# Mutating a Nanobody Against a NIPSNAP Domain Protein

The target was a NIPSNAP domain-containing protein from Chloroflexota.

Target sequence: MIVERLVFTAKFGQGDTVVTAFKEWQERFNARFGLSARLLVDVTGPMFTVVVENEYRDMAHMAEVGARERAFFAEPEFQQWFARWSNAVEQGARELYEVVA

Starting nanobody, numbered sequentially along the chain: QVQLQESGGGLVQPGGSLRLSCAASGDTSDIYMVGWYRQAPGHQRELVAVKFSNGYTDYTESVKGRFTISRDNARKMVYLQMNSLKPEDTAVYYCNANKIIDTEEEWREYNYWGQGTQVTVSS

Co-folded model of the target and the binder:
């Protein structure tokens, strides 16, 4: 099992914008990809951190979903959603973990 | 890294036109979205126009039909053509670029901003 963590550094005071956007993603687009993300924010550590966690059966499953997501990136519905929050982020990065226990 | 520098702002009468330019330098190969934002005194910075790498564009409602975003990849330029300007368009205008690196091994996102150019619409 693979855990994907999308780690966003939001601008000062803009963490809520990012969280709201990903809650909206789950309501509008979850059926398309079959994923249920956990949304996490900092309690300690760097302020205004938002983490979106997804689970995949394996790397092949993640690659399959990723291909469908990239195809969706070209659709206006995705791009309208993306434009509403992406500039509230200074940077974002993906981290991948294997579940061993 | 990507560096952005705006130009073309100034003072213009209501009904006039301006063309803002944004010169990009550095590694511009993976820019996914470019945009123009504006900030009036006492207000938050707001989206004006965006253009995605596939050509999709969108505008805030108050500028639709009056403003046009365009991009020249060969010259590394982003433009905002502003027509039929109104006093409510007075703001500092910022260029933005969103860069995404997306490989099987790595996904990263960065936003880059210019320092802004003042647009003033008054008699």
């Amino acid at each position: 099992m693979i855990v994907e963590r999308l780690v966003f550094t939001a601008k000062f005071g803009q963490g809520d914008t990012v969280v709201t956007a990903f809650k909206e993603w789950q309501e509008r687009f979850n059926a398309r990809f079959g994923l249920s993300a956990r949304l996490l924010v900092d309690v300690t550590g760097p302020m205004f951190t938002v983490v979106v966690e997804n689970e995949y059966r394996d790397m092949a499953h993640m690659a399959e979903v990723g291909a469908r997501e990239r195809a969706f990136f070209a659709e206006p519905e995705f791009q309208q959603w993306f434009a509403r929050w992406s500039n509230a982020v200074e940077q974002g990065a993906r981290e991948l973990y294997e579940v061993v226990a | 890294q990507v560096q952005l520098q705006e130009s073309g702002g100034g003072l213009v009468q209501p009904g006039g036109s301006l063309r803002l330019s944004c010169a990009a330098s550095g590694d511009t190969s993976d820019i996914y979205m470019v945009g123009w934002y504006r900030q009036a005194p006492g207000h938050q910075r707001e989206l004006v126009a965006v253009k995605f790498s596939n050509g999709y564009t969108d505008y805030t409602e108050s500028v639709k039909g009056r403003f046009t975003i365009s991009r020249d990849n060969a010259r590394k330029m982003v433009y905002l053509q502003m027509n039929s300007l109104k006093p409510e368009d007075t703001a500092v205008y910022y260029c933005n670029a969103n860069k995404i690196i997306d490989t099987e091994e790595e996904w990263r996102e960065y936003n880059y901003w210019g320092q802004g150019t003042q647009v003033t619409v008054s008699s």

All structures and outcomes below are computed predictions, and none has been checked by experiment.

1. E104P changed a glutamate in the nanobody's CDR3 that only grazed target R94. The mutation was predicted to impair binding severely, and no reliable complex emerged. So slight a contact did not explain the result; proline may have restricted the loop unfavorably in this sequence background.

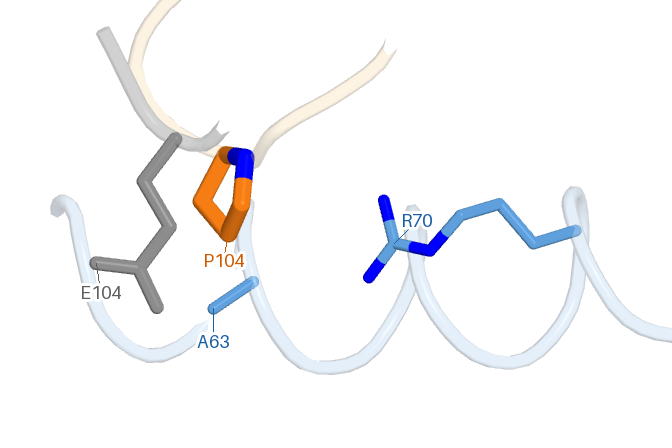
E104P near target A63 and R70, with the old side chain gray, the new one orange and target residues blue. Only one of the repeated predictions is pictured each time, with dashes for its possible hydrogen bonds; a bond that most other predictions lack is treated as absent in the text.

2. N54F replaced a CDR2 asparagine that hydrogen-bonded to target Q79 and the backbone of target A74. Strong destabilization of the complex was predicted, with the nanobody's position left uncertain. A phenyl ring can make neither bond and was probably too bulky for this polar site.

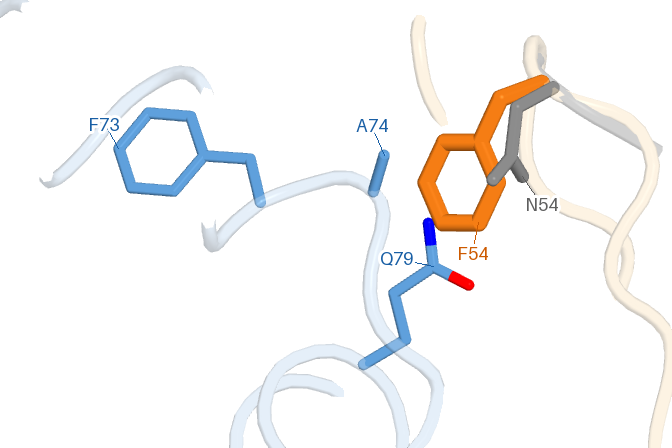
N54F overlaid on the earlier pose, with target F73, A74 and Q79.

3. R108I altered a CDR3 arginine that lay against target A93. It was predicted to impair binding. Isoleucine only brushed target G92 and A93, suggesting that a short, branched side chain covered this strand less well than a long, flexible one.

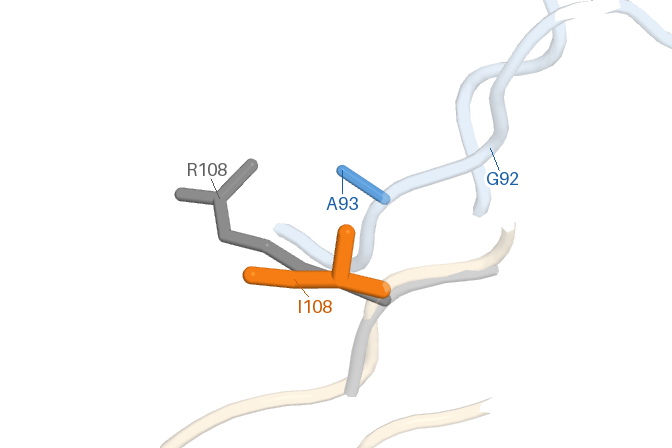
R108I beside target G92 and A93.

4. W107S removed a CDR3 tryptophan that packed against target L6, F8, G92, A93 and R94 and formed a backbone hydrogen bond with R94. Predicted binding deteriorated sharply, and no convincing arrangement was found. Serine presumably left this largely nonpolar strand surface uncovered.

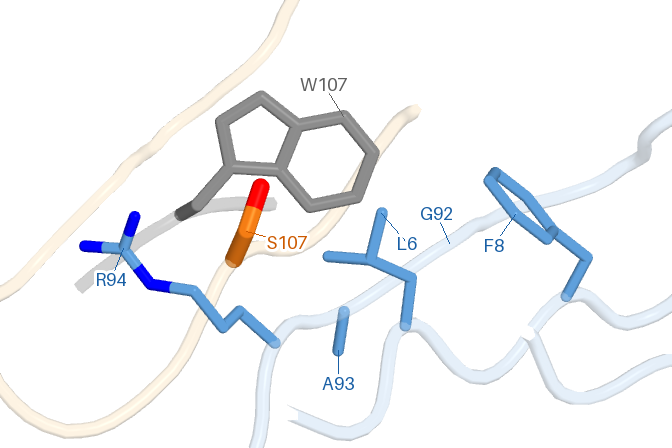
W107S overlaid on the earlier pose, with target L6, F8, G92, A93 and R94.

5. I100Q + R108S changed the CDR3 residues resting on target F82 and A93, respectively. Together they were predicted to destabilize the complex greatly, leaving its geometry unresolved. Both could have weakened packing, one by adding polarity and the other by shortening a side chain, but their effects could not be separated.

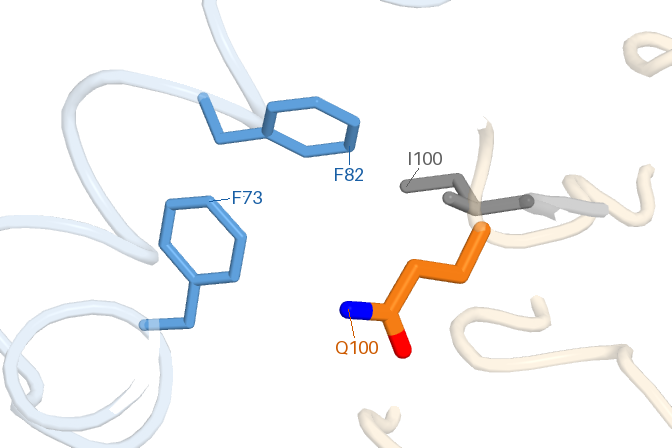
I100Q overlaid on the earlier pose, with target F73 and F82.

6. W107I substituted isoleucine for the tryptophan spanning target L6, F8 and G92 through R94. This mutation was predicted to impair binding severely and gave no dependable pose. Taken with W107S, it suggested that hydrophobicity was insufficient and that the site needed a broad, flat ring.

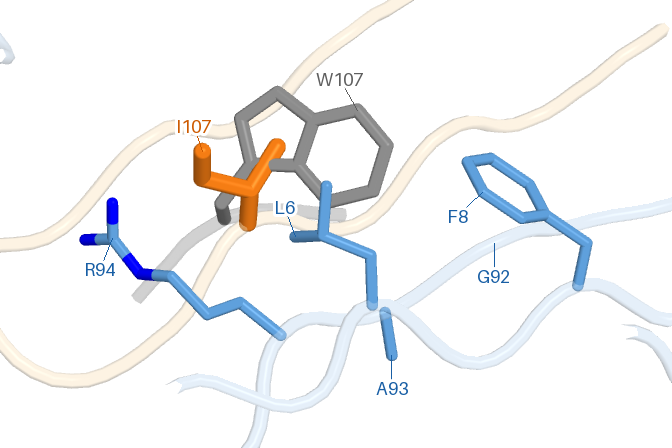
W107I overlaid on the earlier pose, with target L6, F8, G92, A93 and R94.

7. Y110L exchanged a CDR3 tyrosine that leaned on target Q91. The complex was predicted to be much less stable and could not be modelled with confidence. That modest contact hardly accounted for the effect, so the ring may also have supported the loop's shape.

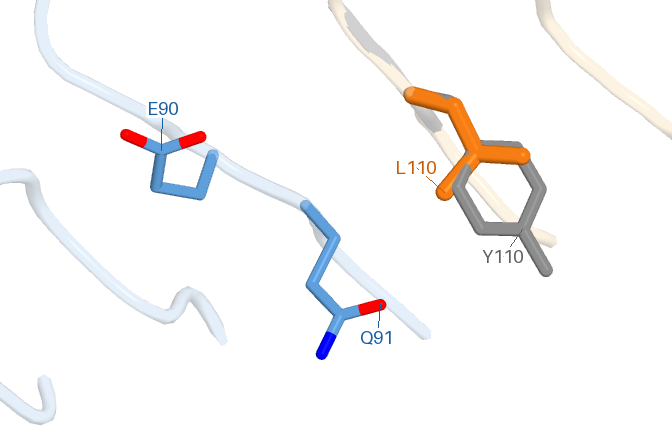
Y110L beside target E90 and Q91.

8. N98F replaced a CDR3 asparagine that touched target F82. The mutation was predicted to improve binding, and this mutant became the best design so far. Phenylalanine kept the F82 contact and reached target S86 and V89, probably filling nonpolar space left open in the starting design.

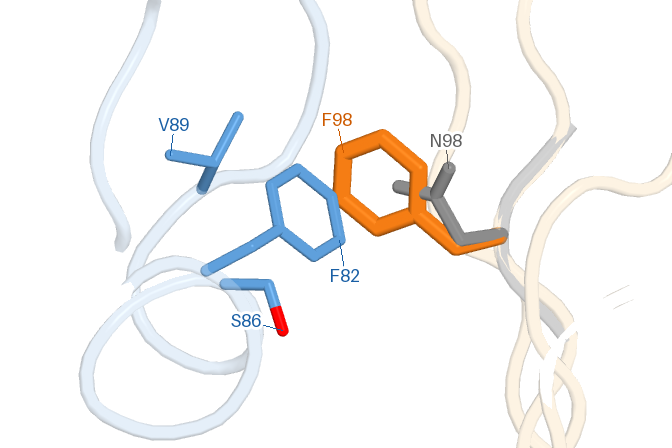
N98F with target F82, S86 and V89.

9. Y32K + Y56M, made like the next mutants on the N98F background, changed two tyrosines. Y32 in CDR1 packed against target F78 and F82 and hydrogen-bonded to the F73 backbone; Y56 in CDR2 lay along target P76, Q79 and Q80 and hydrogen-bonded to Q80. A large loss of stability was predicted, with no trustworthy pose. Either lost tyrosine, or the new charge beside aromatic rings, could have been responsible.

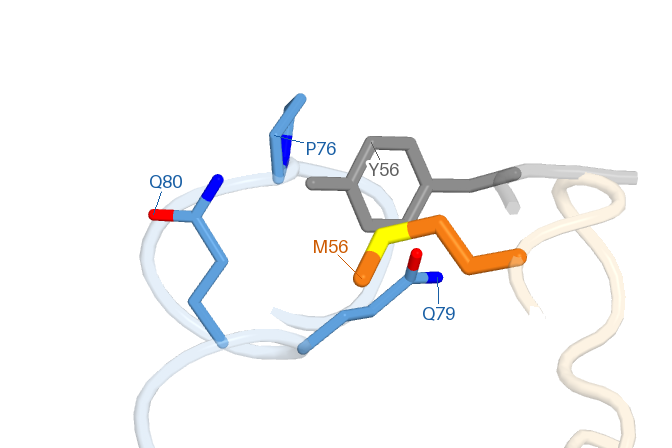
Y56M with target P76, Q79 and Q80.

10. F52V shortened a CDR2 side chain that packed against target Q79 and F82. Binding was predicted to suffer badly, and the nanobody could not be placed reliably. Valine probably lacked the reach to cover this part of the helix.

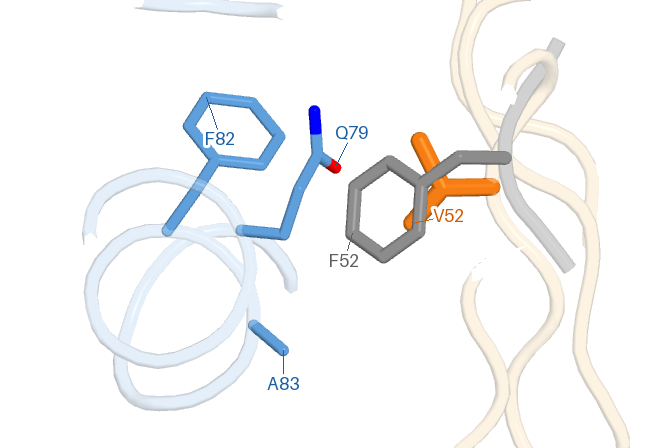
F52V with target Q79, F82 and A83.

11. N111T altered a CDR3 asparagine that hydrogen-bonded to the backbones of target S86 and V89 and met target E90 through packing and a backbone hydrogen bond. It was predicted to destabilize the complex greatly, leaving the binding mode in doubt. Threonine, although polar, probably could not reproduce the reach and geometry of the amide.

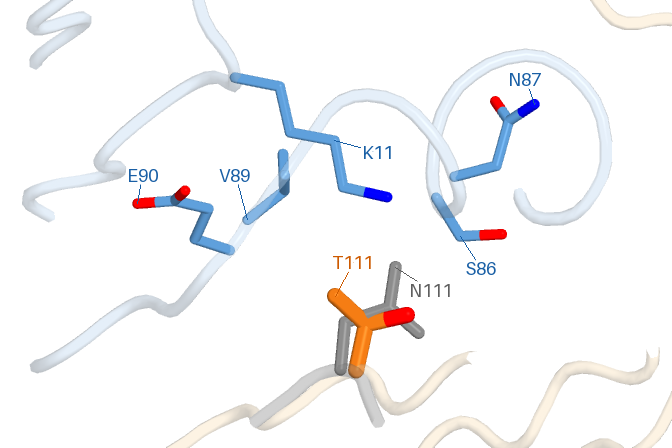
N111T with target K11, S86, N87, V89 and E90.

12. Y32H changed only the CDR1 tyrosine that contacted target F78, F82 and the F73 backbone. Predicted binding was severely impaired, without a credible pose. Histidine was likely too short for the hydrogen bond and too polar for its aromatic neighbors.

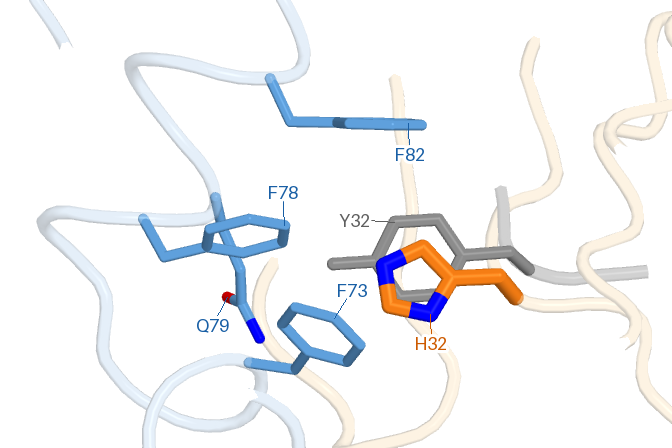
Y32H with target F73, F78, Q79 and F82.

13. E109M replaced a CDR3 glutamate whose contact at this stage was a backbone hydrogen bond with target G92. It was predicted to stabilize the complex, making N98F + E109M the best design so far. Methionine retained the bond and packed against target F8 and G92, a nonpolar setting that probably suited it better than a carboxylate. Nearby, nanobody I100 regained contact with target F82, while nanobody F98 lost touch with target V89.

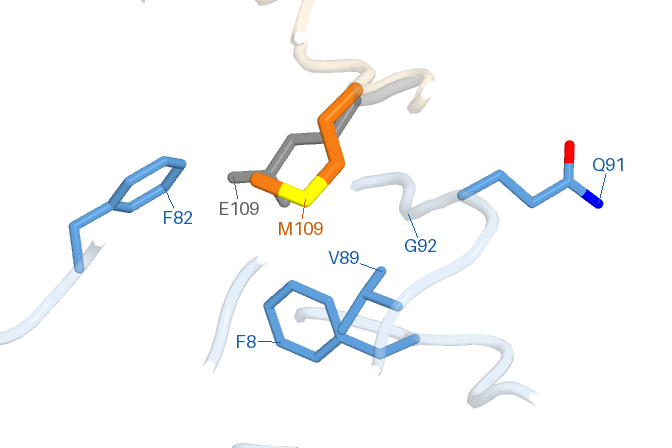
E109M with target F8, F82, V89, Q91 and G92.

14. F52Y + F98S changed two nanobody rings: F52 rested on target Q79 and F82, and F98 on target F82 and S86. The pair was predicted to impair binding greatly. Y52 hydrogen-bonded to the Q79 backbone but left F82, which S98 barely reached. Nanobody M109 shifted from target F8 toward F82 and W85. Poorer coverage of F82 was a plausible cause, though neither mutation was tested alone.

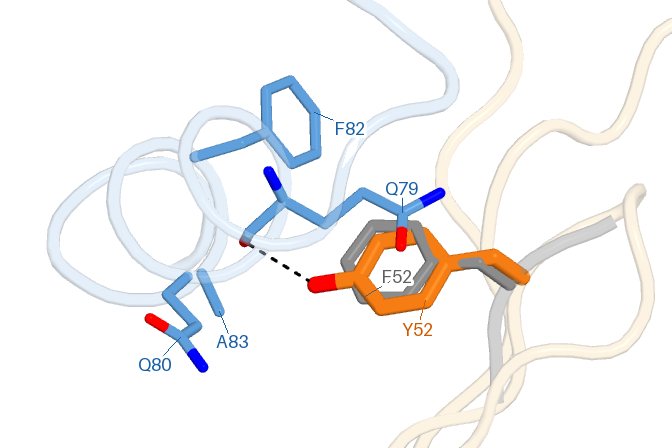
F52Y with target Q79, Q80, F82 and A83.

15. F98W + I100L altered two CDR3 residues that touched target F82, with F98 also touching S86. The prediction was a much less stable complex. W98 packed against target F82, S86 and V89 and hydrogen-bonded to S86, but L100 left F82 and only skimmed target F73. Nanobody N111 also lost its bond to the S86 backbone. Crowding by tryptophan or the changed shape of leucine may have outweighed the added contacts.

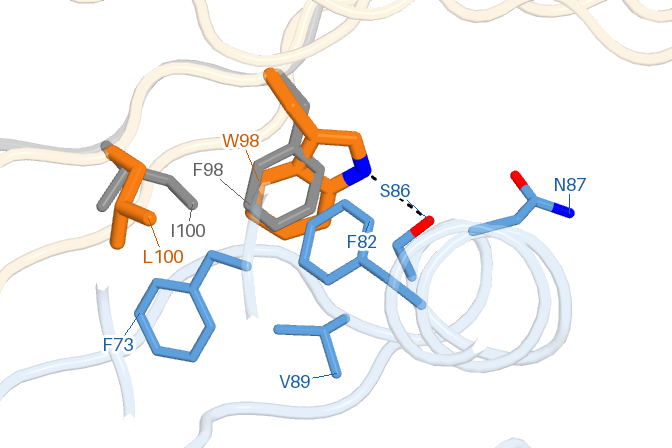
F98W + I100L with target F73, F82, S86, N87 and V89.

16. E104P, now on the N98F + E109M background, again replaced the glutamate that grazed target R94. Predicted binding was essentially unchanged, and the mutation was not retained. The backbone of P104 hydrogen-bonded to R94, while framework W113 lost contact with target K11. The contrast with mutant 1 suggested that tolerance of proline depended on the rest of CDR3.

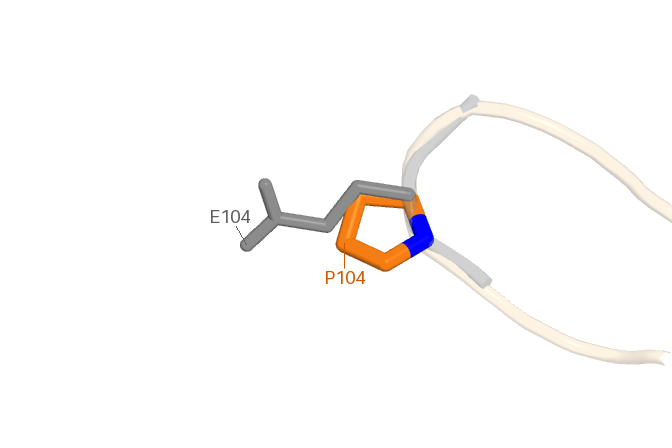
E104P, with no target residue close enough to be drawn.

17. F98N + E104P restored asparagine in place of the ring touching target F82 and S86, and replaced the glutamate near target R94. The combination was predicted to improve binding and was retained. N98 touched F82, and the backbones of nanobody T103 and P104 hydrogen-bonded to R94. Nanobody M109 lost its packing on target G92 but gained F82 and W85. Because E104P alone had been neutral, the gain probably required the return to asparagine, perhaps with help from proline. F98 may have been useful beside E109 but competed with M109 for space.

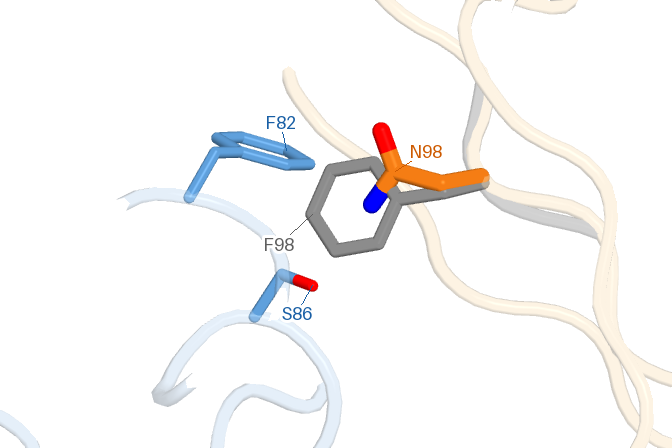
F98N with target F82 and S86.

The best design overall was mutant 17, which differed from the start by E104P + E109M. It was predicted to bind far better than the starting nanobody, with a confidently modelled interface. Only E109M separated it from mutant 1, pointing to methionine as the decisive change.

Final sequence: QVQLQESGGGLVQPGGSLRLSCAASGDTSDIYMVGWYRQAPGHQRELVAVKFSNGYTDYTESVKGRFTISRDNARKMVYLQMNSLKPEDTAVYYCNANKIIDTPEEWRMYNYWGQGTQVTVSS

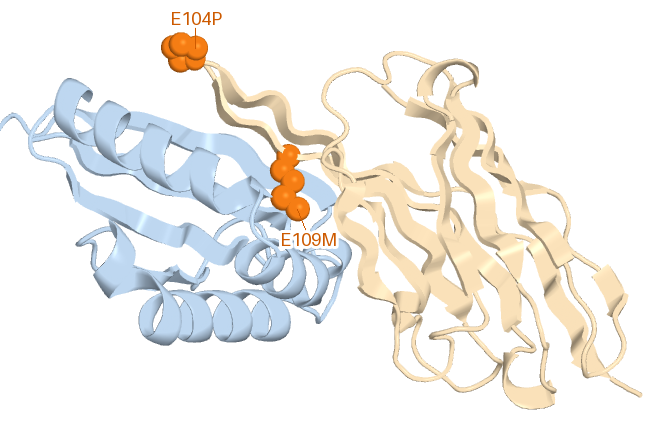
The final complex, with the target pale blue, the nanobody pale orange and the side chains that differ from the start as orange spheres.

Against this target, the predictions favored close packing around helical F82, supplied by nanobody Y32, M33, F52, N98, I100 and M109. On the target's strands, they favored a broad ring at nanobody position 107, over target L6 and F8, and a flexible nonpolar side chain at 109, bridging target F8, F82, W85, S86 and V89. With methionine there, the best model had a compact asparagine at 98.

The favored polar contacts were CDR3 backbone hydrogen bonds to target E90, G92 and R94, together with asparagines at nanobody positions 54 and 111 bonding to the target backbone. Nanobody Y56, R108 and Y110 also appeared worth keeping, although Y56 was never changed alone and Y110 made no clear contact in the final model. The predictions argued against shrinking the interface aromatics, replacing the asparagines at 54 and 111, adding proline at 104 to the otherwise unchanged loop, and assuming that a bulky residue stays useful after its neighbors change.